Side-chain swaps in an antibody Fv against a Nocardioides DUF3263 protein

Our target is a DUF3263 domain-containing protein from Nocardioides: MEAITEGLTEFDREILELERQWWKYPAAKESAIRERWDISATRYYQLLNVLIDRPEALEYDPMLVRRLHRVRDARRDRRSQDRALST

Our starting binder is an antibody Fv: VH: EVQLVESGGGLVQPGGSLRLSCAASGFTSTNNRSTWVRQAPGKGLEWVSVILGAGQTNYADSVKGRFTISRHNSKNTLFLQMNSLRAEDTAVYYCARDLRDNDRFVWGQGTTVTVSS VL: DIQMTQSPSSLSASVGDRVTITCRASQSIGSFLNWYQQKPGKAPKLLIFAASSLQTGAPSRFSGSGSGTDFTLTISSLQPEDFATYYCQQTLDILRETFGQGTKLEIK

Predicted complex (target, then binder):
């Protein structure tokens, strides 16, 4: 059962709700973000990075926030492995 | 050049209603995120309301339930319907519209609302 | 909700002074902060966006710094036209982009 913490804004919760959805295509997610909030994907991910590093976000949805941290870490690791490959 | 012009301010009794308009020109789109901000005499800026590109709205607690923001995209006009007005609603009301560039907004020059018996 | 607190509420200074105004957010807002200048009877004018980026046309004596919760607007050498009220605004929460209460800068 999810609990609403007093540290999160309405916008914070809307971002986390959007992240709970399964997004098969990055372009579809970016279009939804633009349509809903009129912001760029770049701005959205900057907002998301600020949000998921707050203790209140982890308290609100620990499974989601931990998953989002893992996705961020995996992208960094993949970039490091890709850069090490010479072809 | 982009421009916003507010109108519809005036003198109204407590409990009355007013509808503010904000006409926009020079913008490449008509559904930009748009905001009302007010300033009571001698006081600071107070965020009042927002309407997003897809139509989602939000309000300051002090006006929620009494004010309604809306937009007519084909006329490029933003509105603020103000009902059940109180003396503390006396202010200059500014509209502001997002340029879609680093959270920069264009501001109008304001329209004055006076709520007094 | 994100509350923005400016300090000081008012400040007296002389032409040529270095002036520092601060803004504190009730939670981290990253660099999502704008600074505005407002003169009597006029709409606010953007000076700084994204915490530290100088708006086109704003004088280079204005600078912004900070991230997270603590932000500073600095005027390096105060000019007569700089006597105004200054506001910070958080832009992190696009559903409630709140302002600080303002800092009135007066001639000494």
């Amino acid at each position: 059962m999810e609990a609403i913490t007093e540290g999160l804004t309405e916008f914070d919760r809307e971002i986390l709700e959007l992240e709970r959805q399964w997004w098969k295509y990055p372009a579809a997610k970016e279009s939804a973000i633009r349509e809903r909030w009129d912001i760029s994907a770049t701005r959205y991910y900057q907002l998301l990075n600020v949000l998921i590093d707050r203790p209140e976000a982890l308290e609100y949805d620990p499974m989601l926030v931990r998953r989002l941290h893992r996705v961020r870490d995996a992208r960094r690791d993949r970039r490091s492995q890709d850069r090490a490959l010479s072809t | 050049e982009v421009q916003l012009v507010e109108s519809g301010g005036g003198l109204v009794q407590p409990g009355g209603s007013l509808r503010l308009s904000c006409a926009a020109s020079g913008f490449t789109s008509t559904n930009n995120r748009s905001t009302w901000v007010r300033q009571a005499p001698g006081k600071g800026l107070e965020w009042v309301s927002v309407i997003l590109g897809a139509g989602q709205t939000n309000y300051a607690d002090s006006v929620k339930g009494r004010f309604t923001i809306s937009r007519h995209n084909s006329k490029n006009t933003l509105f603020l319907q103000m009902n059940s007005l109180r003396a503390e609603d006396t202010a200059v009301y500014y509209c502001a519209r997002d340029l879609r560039d680093n959270d920069r907004f264009v501001w109008g020059q304001g329209t004055t609302v006076t709520v007094s018996s | 909700d994100i509350q923005m607190t400016q300090s000081p509420s008012s400040l007296s200074a002389s032409v040529g002074d270095r002036v520092t105004i601060t803004c504190r957010a009730s939670q981290s807002i990253g660099s999502f902060l704008n600074w505005y200048q407002q003169k009597p009877g006029k709409a606010p004018k953007l000076l700084i966006f994204a915490a530290s980026s100088l708006q086109t046309g704003a004088p280079s004596r204005f600078s912004g710094s900070g991230s997270g919760t603590d932000f500073t607007l600095t005027i390096s050498s105060l000019q007569p036209e700089d006597f105004a009220t200054y506001y910070c605004q958080q832009t992190l929460d696009i559903l409630r982009e709140t302002f600080g209460q303002g800092t009135k800068l007066e001639i000494k």

Every structure and binding outcome here is a computational prediction, and none is measured. H: and L: mark the binder's heavy and light chains, target residues have no prefix, and numbering is sequential along each chain.

The site is largely helical. It offers hydrophobic side chains such as F11, W37, L47 and V50, acids such as E10, E14 and the loop residue D38, and arginines including R43 and R54. At the outset, the heavy chain meets E14 and the stretch from E35 to D38, while the light chain covers T9 to F11 and Q46 to V50. Both reach R43. We make each design from the running best and judge it against that binder.

Design 1. For H:R33Y, predicted affinity is severely compromised. This CDR-H1 arginine hydrogen-bonds to D38 through its backbone and sits near the like charge of R43. You might expect removing the charge to help, but with tyrosine the binder cannot be placed reliably. Perhaps the broad ring fits poorly. We keep the starting binder.

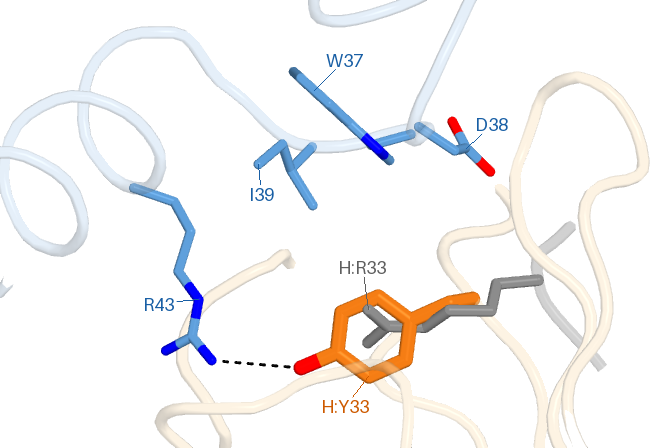
H:R33Y beside W37, D38, I39 and R43, with the old side chain gray, the new one orange and target residues blue. In every panel, a dashed line is a polar contact in that particular model; the text counts only contacts that most of the models share.

Design 2. With H:G53D, this binder is predicted to grip the target worse. The CDR-H2 glycine just brushes E35 and D38, and the aspartate version has no dependable bound structure. An acid so close to those acids plausibly brings both repulsion and crowding. Glycine stays.

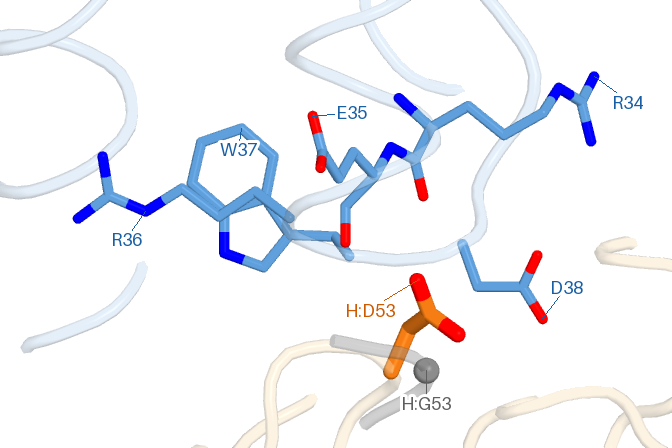
H:G53D beside the target stretch from R34 to D38.

Design 3. The swap is L:T91V, and the computed binding call is weakened relative to the running best. This CDR-L3 threonine hydrogen-bonds to R43 through its backbone, which valine could do in principle. The new complex is uncertain, so the contacts don't explain the loss. We keep threonine.

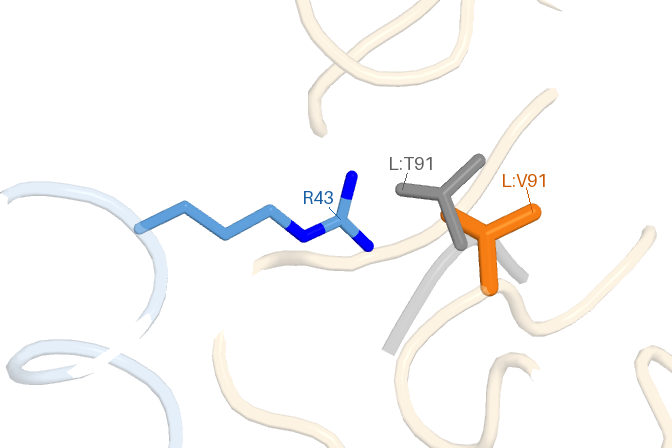
L:T91V with the target's R43.

Design 4. For L:L92V, predicted affinity is improved. Leucine in CDR-L3 rests against L47 and V50, whereas the shorter valine packs against L47 alone. Less contact is hardly an explanation in itself, but a compact side chain may let the loop settle more comfortably against the helix. This becomes the running best.

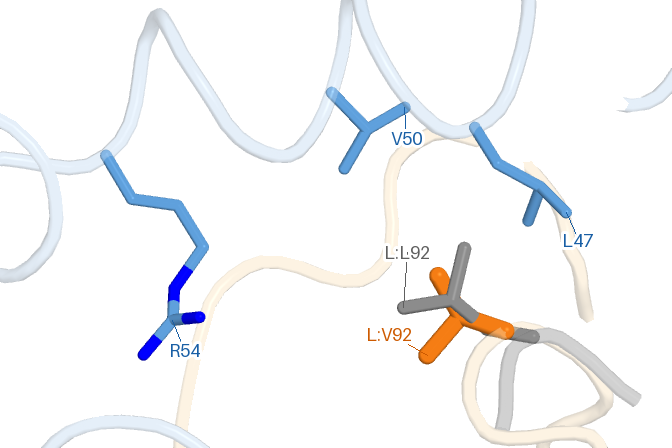
L:L92V facing L47, V50 and R54.

Design 5. With L:L95M, the modelled grip on the target is about the same. The CDR-L3 leucine lies against E10 and F11. Methionine keeps that packing and extends to E14, while nearby L:I94 picks up I39. Either hydrophobic side chain seems adequate, and the added contacts bring no clear benefit. Leucine stays.

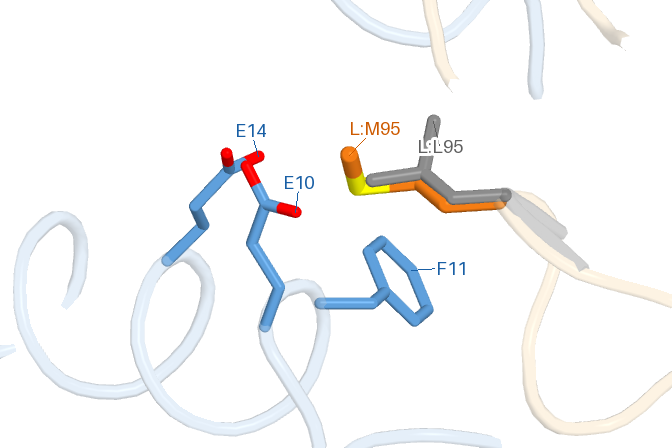
L:L95M alongside E10, F11 and E14.

Design 6. The swap is L:Q27Y, and predicted binding is essentially unchanged from the running best. In CDR-L1, glutamine both hydrogen-bonds to R54 and leans on it. Tyrosine retains only the packing, and elsewhere H:A54 gains contact with R36. The gains and losses may simply cancel. We keep glutamine.

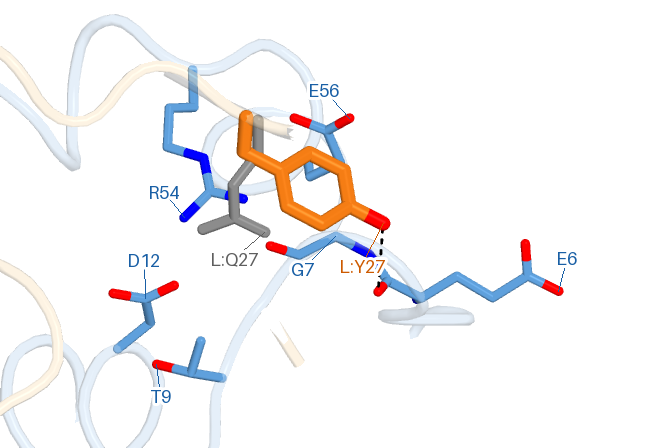
L:Q27Y among target residues including G7, T9 and R54.

Design 7. For L:V92L together with L:D93L, expected affinity is severely compromised. In the running best, these CDR-L3 neighbors contact L47 and T9 respectively. After the swaps, we have no trustworthy picture of the complex. Restoring leucine undoes our earlier gain, but we can't divide the blame from this pair alone. Neither swap goes forward.

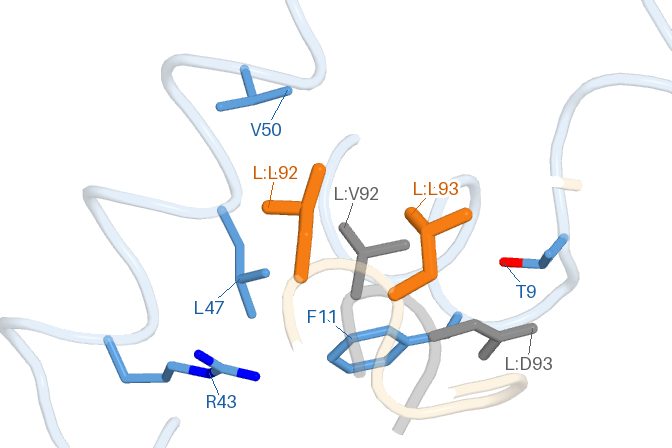
L:V92L and L:D93L with T9, F11, R43, L47 and V50.

Design 8. With L:D93S, the binder is predicted to grip far worse. Aspartate rests against T9, and serine leaves the binding geometry unresolved. Here the position is isolated, yet that modest contact doesn't account for so large a loss. The aspartate may help shape the loop, and we retain it.

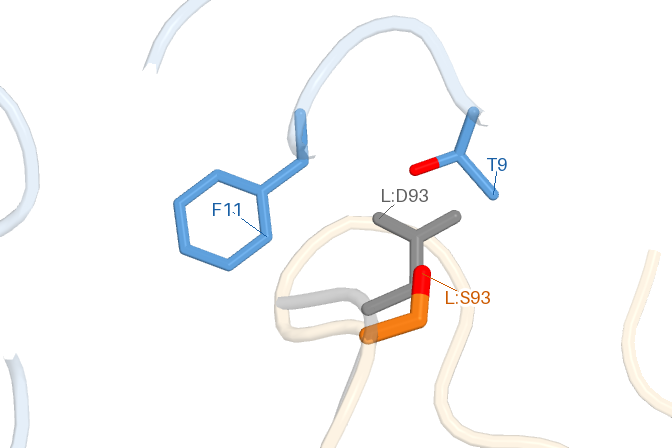
L:D93S next to T9 and F11.

Design 9. The swaps are H:G53F, H:N58D and L:E97N, and computed binding is greatly weakened relative to the running best. The original residues only graze D38, E10 and R43 respectively, and the new binder has no reliable placement. In CDR-H2, a ring could crowd D38 and an acid could repel E10, while CDR-L3 loses a negative charge near R43. Any of these might contribute, and all are dropped.

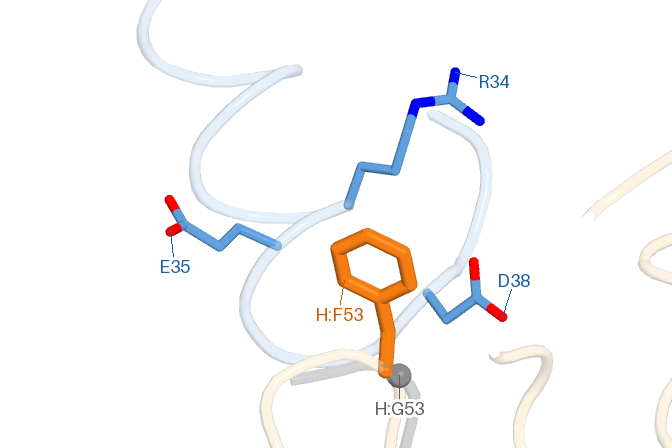
H:G53F near R34, E35 and D38.

Design 10. For H:G53A with L:F32S, predicted affinity falls sharply. Alanine now packs against D38, which glycine only skimmed. In CDR-L1, however, phenylalanine had spread across R43, Q46, L47 and V50, and serine offers just a hydrogen bond to R43. Losing that aromatic cover is a likely cause, although the swaps aren't separated. We keep neither.

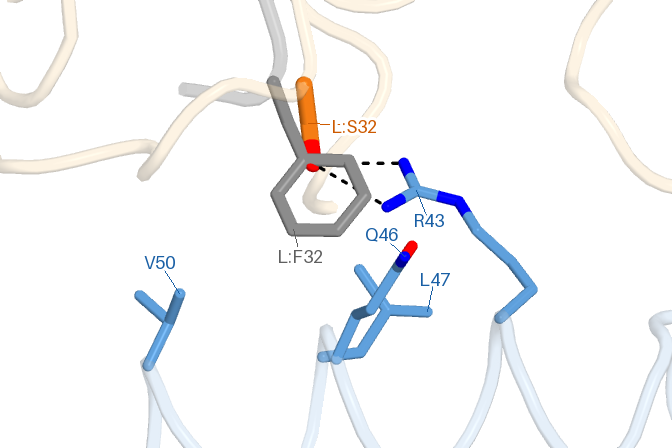
L:F32S opposite R43, Q46, L47 and V50.

Design 11. With H:N32T, H:R100S and L:I94L, this binder is expected to grip the target better. H:T32 stays at the fringe of D38, as the asparagine did. In CDR-H3, losing H:R100 sacrifices a salt bridge to D38 but removes a positive charge near R34. L:L94 keeps F11 and trades W37 for I39. Notice also the unchanged H:D101, which now packs against I39 and hydrogen-bonds to the backbone and side chain of S40. That rearrangement may drive the gain, though no single swap can claim it. All three enter the running best.

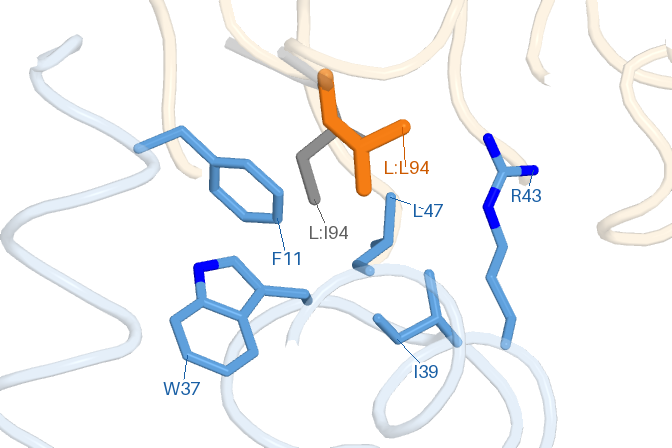
L:I94L among F11, W37, I39, R43 and L47.

Design 12. The swaps are H:N31E and H:R33H, and the predicted binding call is much weaker than the running best. In CDR-H1, H:N31 lies at the edge of D38 and H:R33 remains near R43. The replacements can't be positioned with confidence. Glutamate may repel D38, and histidine may share tyrosine's apparent difficulty in standing in for arginine. Both are set aside.

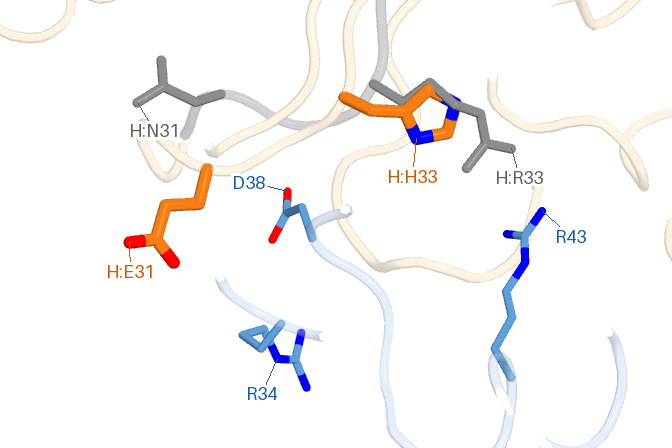
H:R33H and H:N31E beside R34, D38 and R43.

Design 13. For H:D101S, computed affinity is compromised. This CDR-H3 aspartate contacts I39, hydrogen-bonds to S40 and forms a salt bridge with R43. Serine turns to D38 for hydrogen bonding and packing, and H:A54 gains a backbone hydrogen bond with R36. Those neutral bonds apparently can't replace a carboxylate placed between S40 and R43. Aspartate stays.

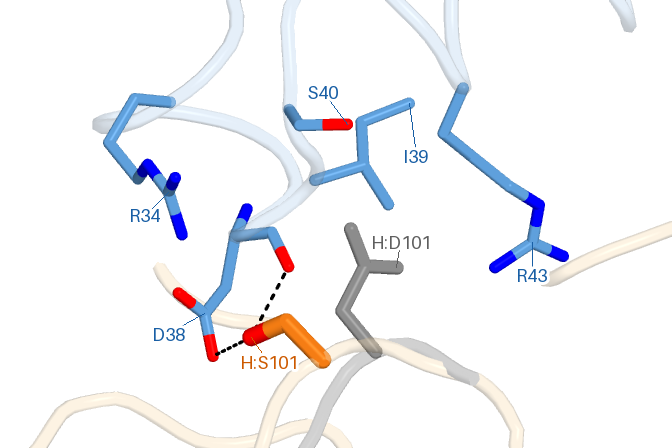
H:D101S with R34, D38, I39, S40 and R43.

Design 14. With L:V92L on its own, the modelled grip is far worse. Valine now sits lightly among F11, L47, V50 and R54. Leucine packs more fully against L47 and V50, but L:Q27 loses its hydrogen bond to the G7 backbone, and the L:S28 backbone loses its bond to R54. The extra bulk may wedge CDR-L1 away from the target. We stay with valine.

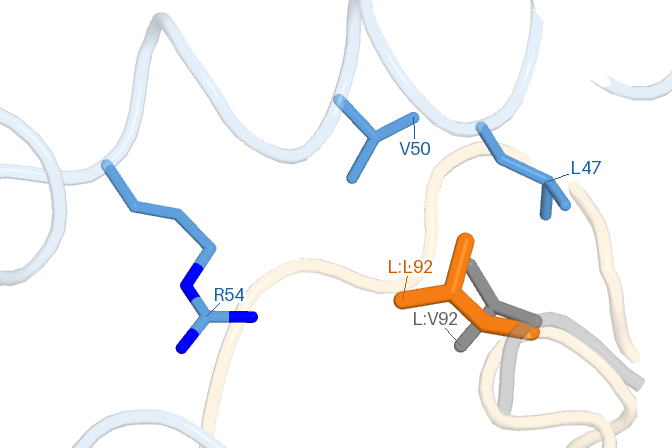
L:V92L beside L47, V50 and R54.

Design 15. The swaps are H:T32P and L:L95R, and predicted binding is greatly weakened relative to the running best. Threonine makes only glancing contact with D38, while leucine covers E10 and F11. No dependable complex emerges afterward. Proline could distort CDR-H1, and arginine, despite the nearby acids, could be a poor partner for F11. We can't tell which matters more, and we drop both.

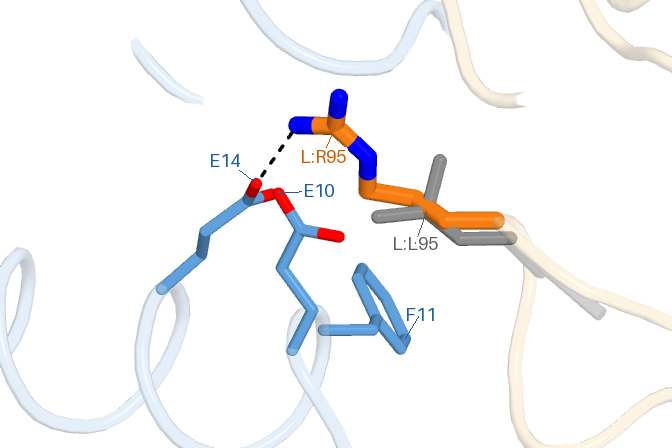
L:L95R near E10, F11 and E14.

Design 16. For H:Q56R with H:D98E, predicted affinity is improved. In CDR-H2, glutamine's hydrogen bonds to E14 and W37 give way to arginine's salt bridges with E10 and E14. In CDR-H3, aspartate scarcely reaches R43, whereas glutamate, a methylene longer, forms a salt bridge with it. Better charge pairing is a reasonable explanation, though we can't apportion the benefit. Both swaps go forward.

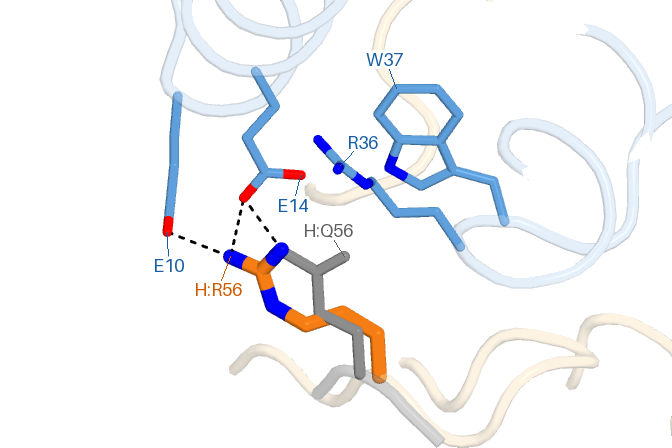
H:Q56R with E10, E14, R36 and W37.

That gives us the best design overall, carrying H:N32T, H:Q56R, H:D98E, H:R100S, L:L92V and L:I94L. It is predicted to bind far better than the start, and its interface is modelled with confidence.

Here is its sequence: VH: EVQLVESGGGLVQPGGSLRLSCAASGFTSTNTRSTWVRQAPGKGLEWVSVILGAGRTNYADSVKGRFTISRHNSKNTLFLQMNSLRAEDTAVYYCARELSDNDRFVWGQGTTVTVSS VL: DIQMTQSPSSLSASVGDRVTITCRASQSIGSFLNWYQQKPGKAPKLLIFAASSLQTGAPSRFSGSGSGTDFTLTISSLQPEDFATYYCQQTVDLLRETFGQGTKLEIK

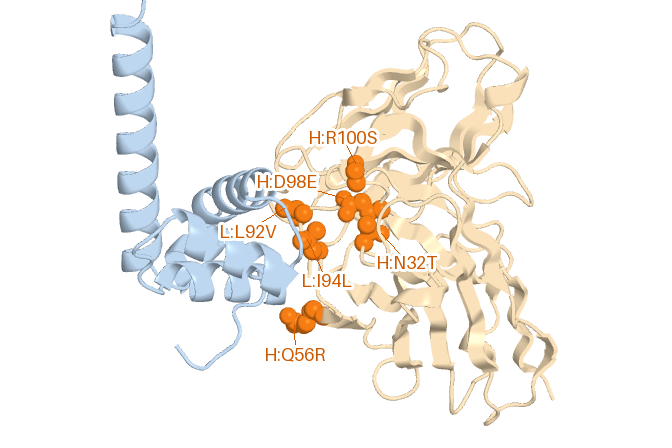
The whole final complex, with the target pale blue, the binder pale orange and side chains that differ from the start as orange spheres.

So what does this target want? The predictions favor complementary charges with enough reach. H:E98, H:D101 and H:D103 gather around R43, with H:D101 also engaging S40, while H:R56 pairs with E10 and E14. Among these, only H:D101 is tested alone.

They also favor hydrophobic cover of a suitable size. That means an aromatic ring at L:F32 across the R43 to V50 helix, L:L94 against F11 and I39, and leucine or methionine at L:95 over E10 and F11. H:L52 and H:A54 cover W37. At L:92, compact valine does better than leucine, even though leucine packs more extensively.

Finally, the predictions argue for keeping H:R33, H:G53, L:T91 and L:D93, whose contacts understate their apparent importance. Every design that replaces one fares worse, although several carry other swaps too. They caution against adding acid beside E35 and D38, removing the carboxylate at H:D101, and assuming that more local contact means a better interface.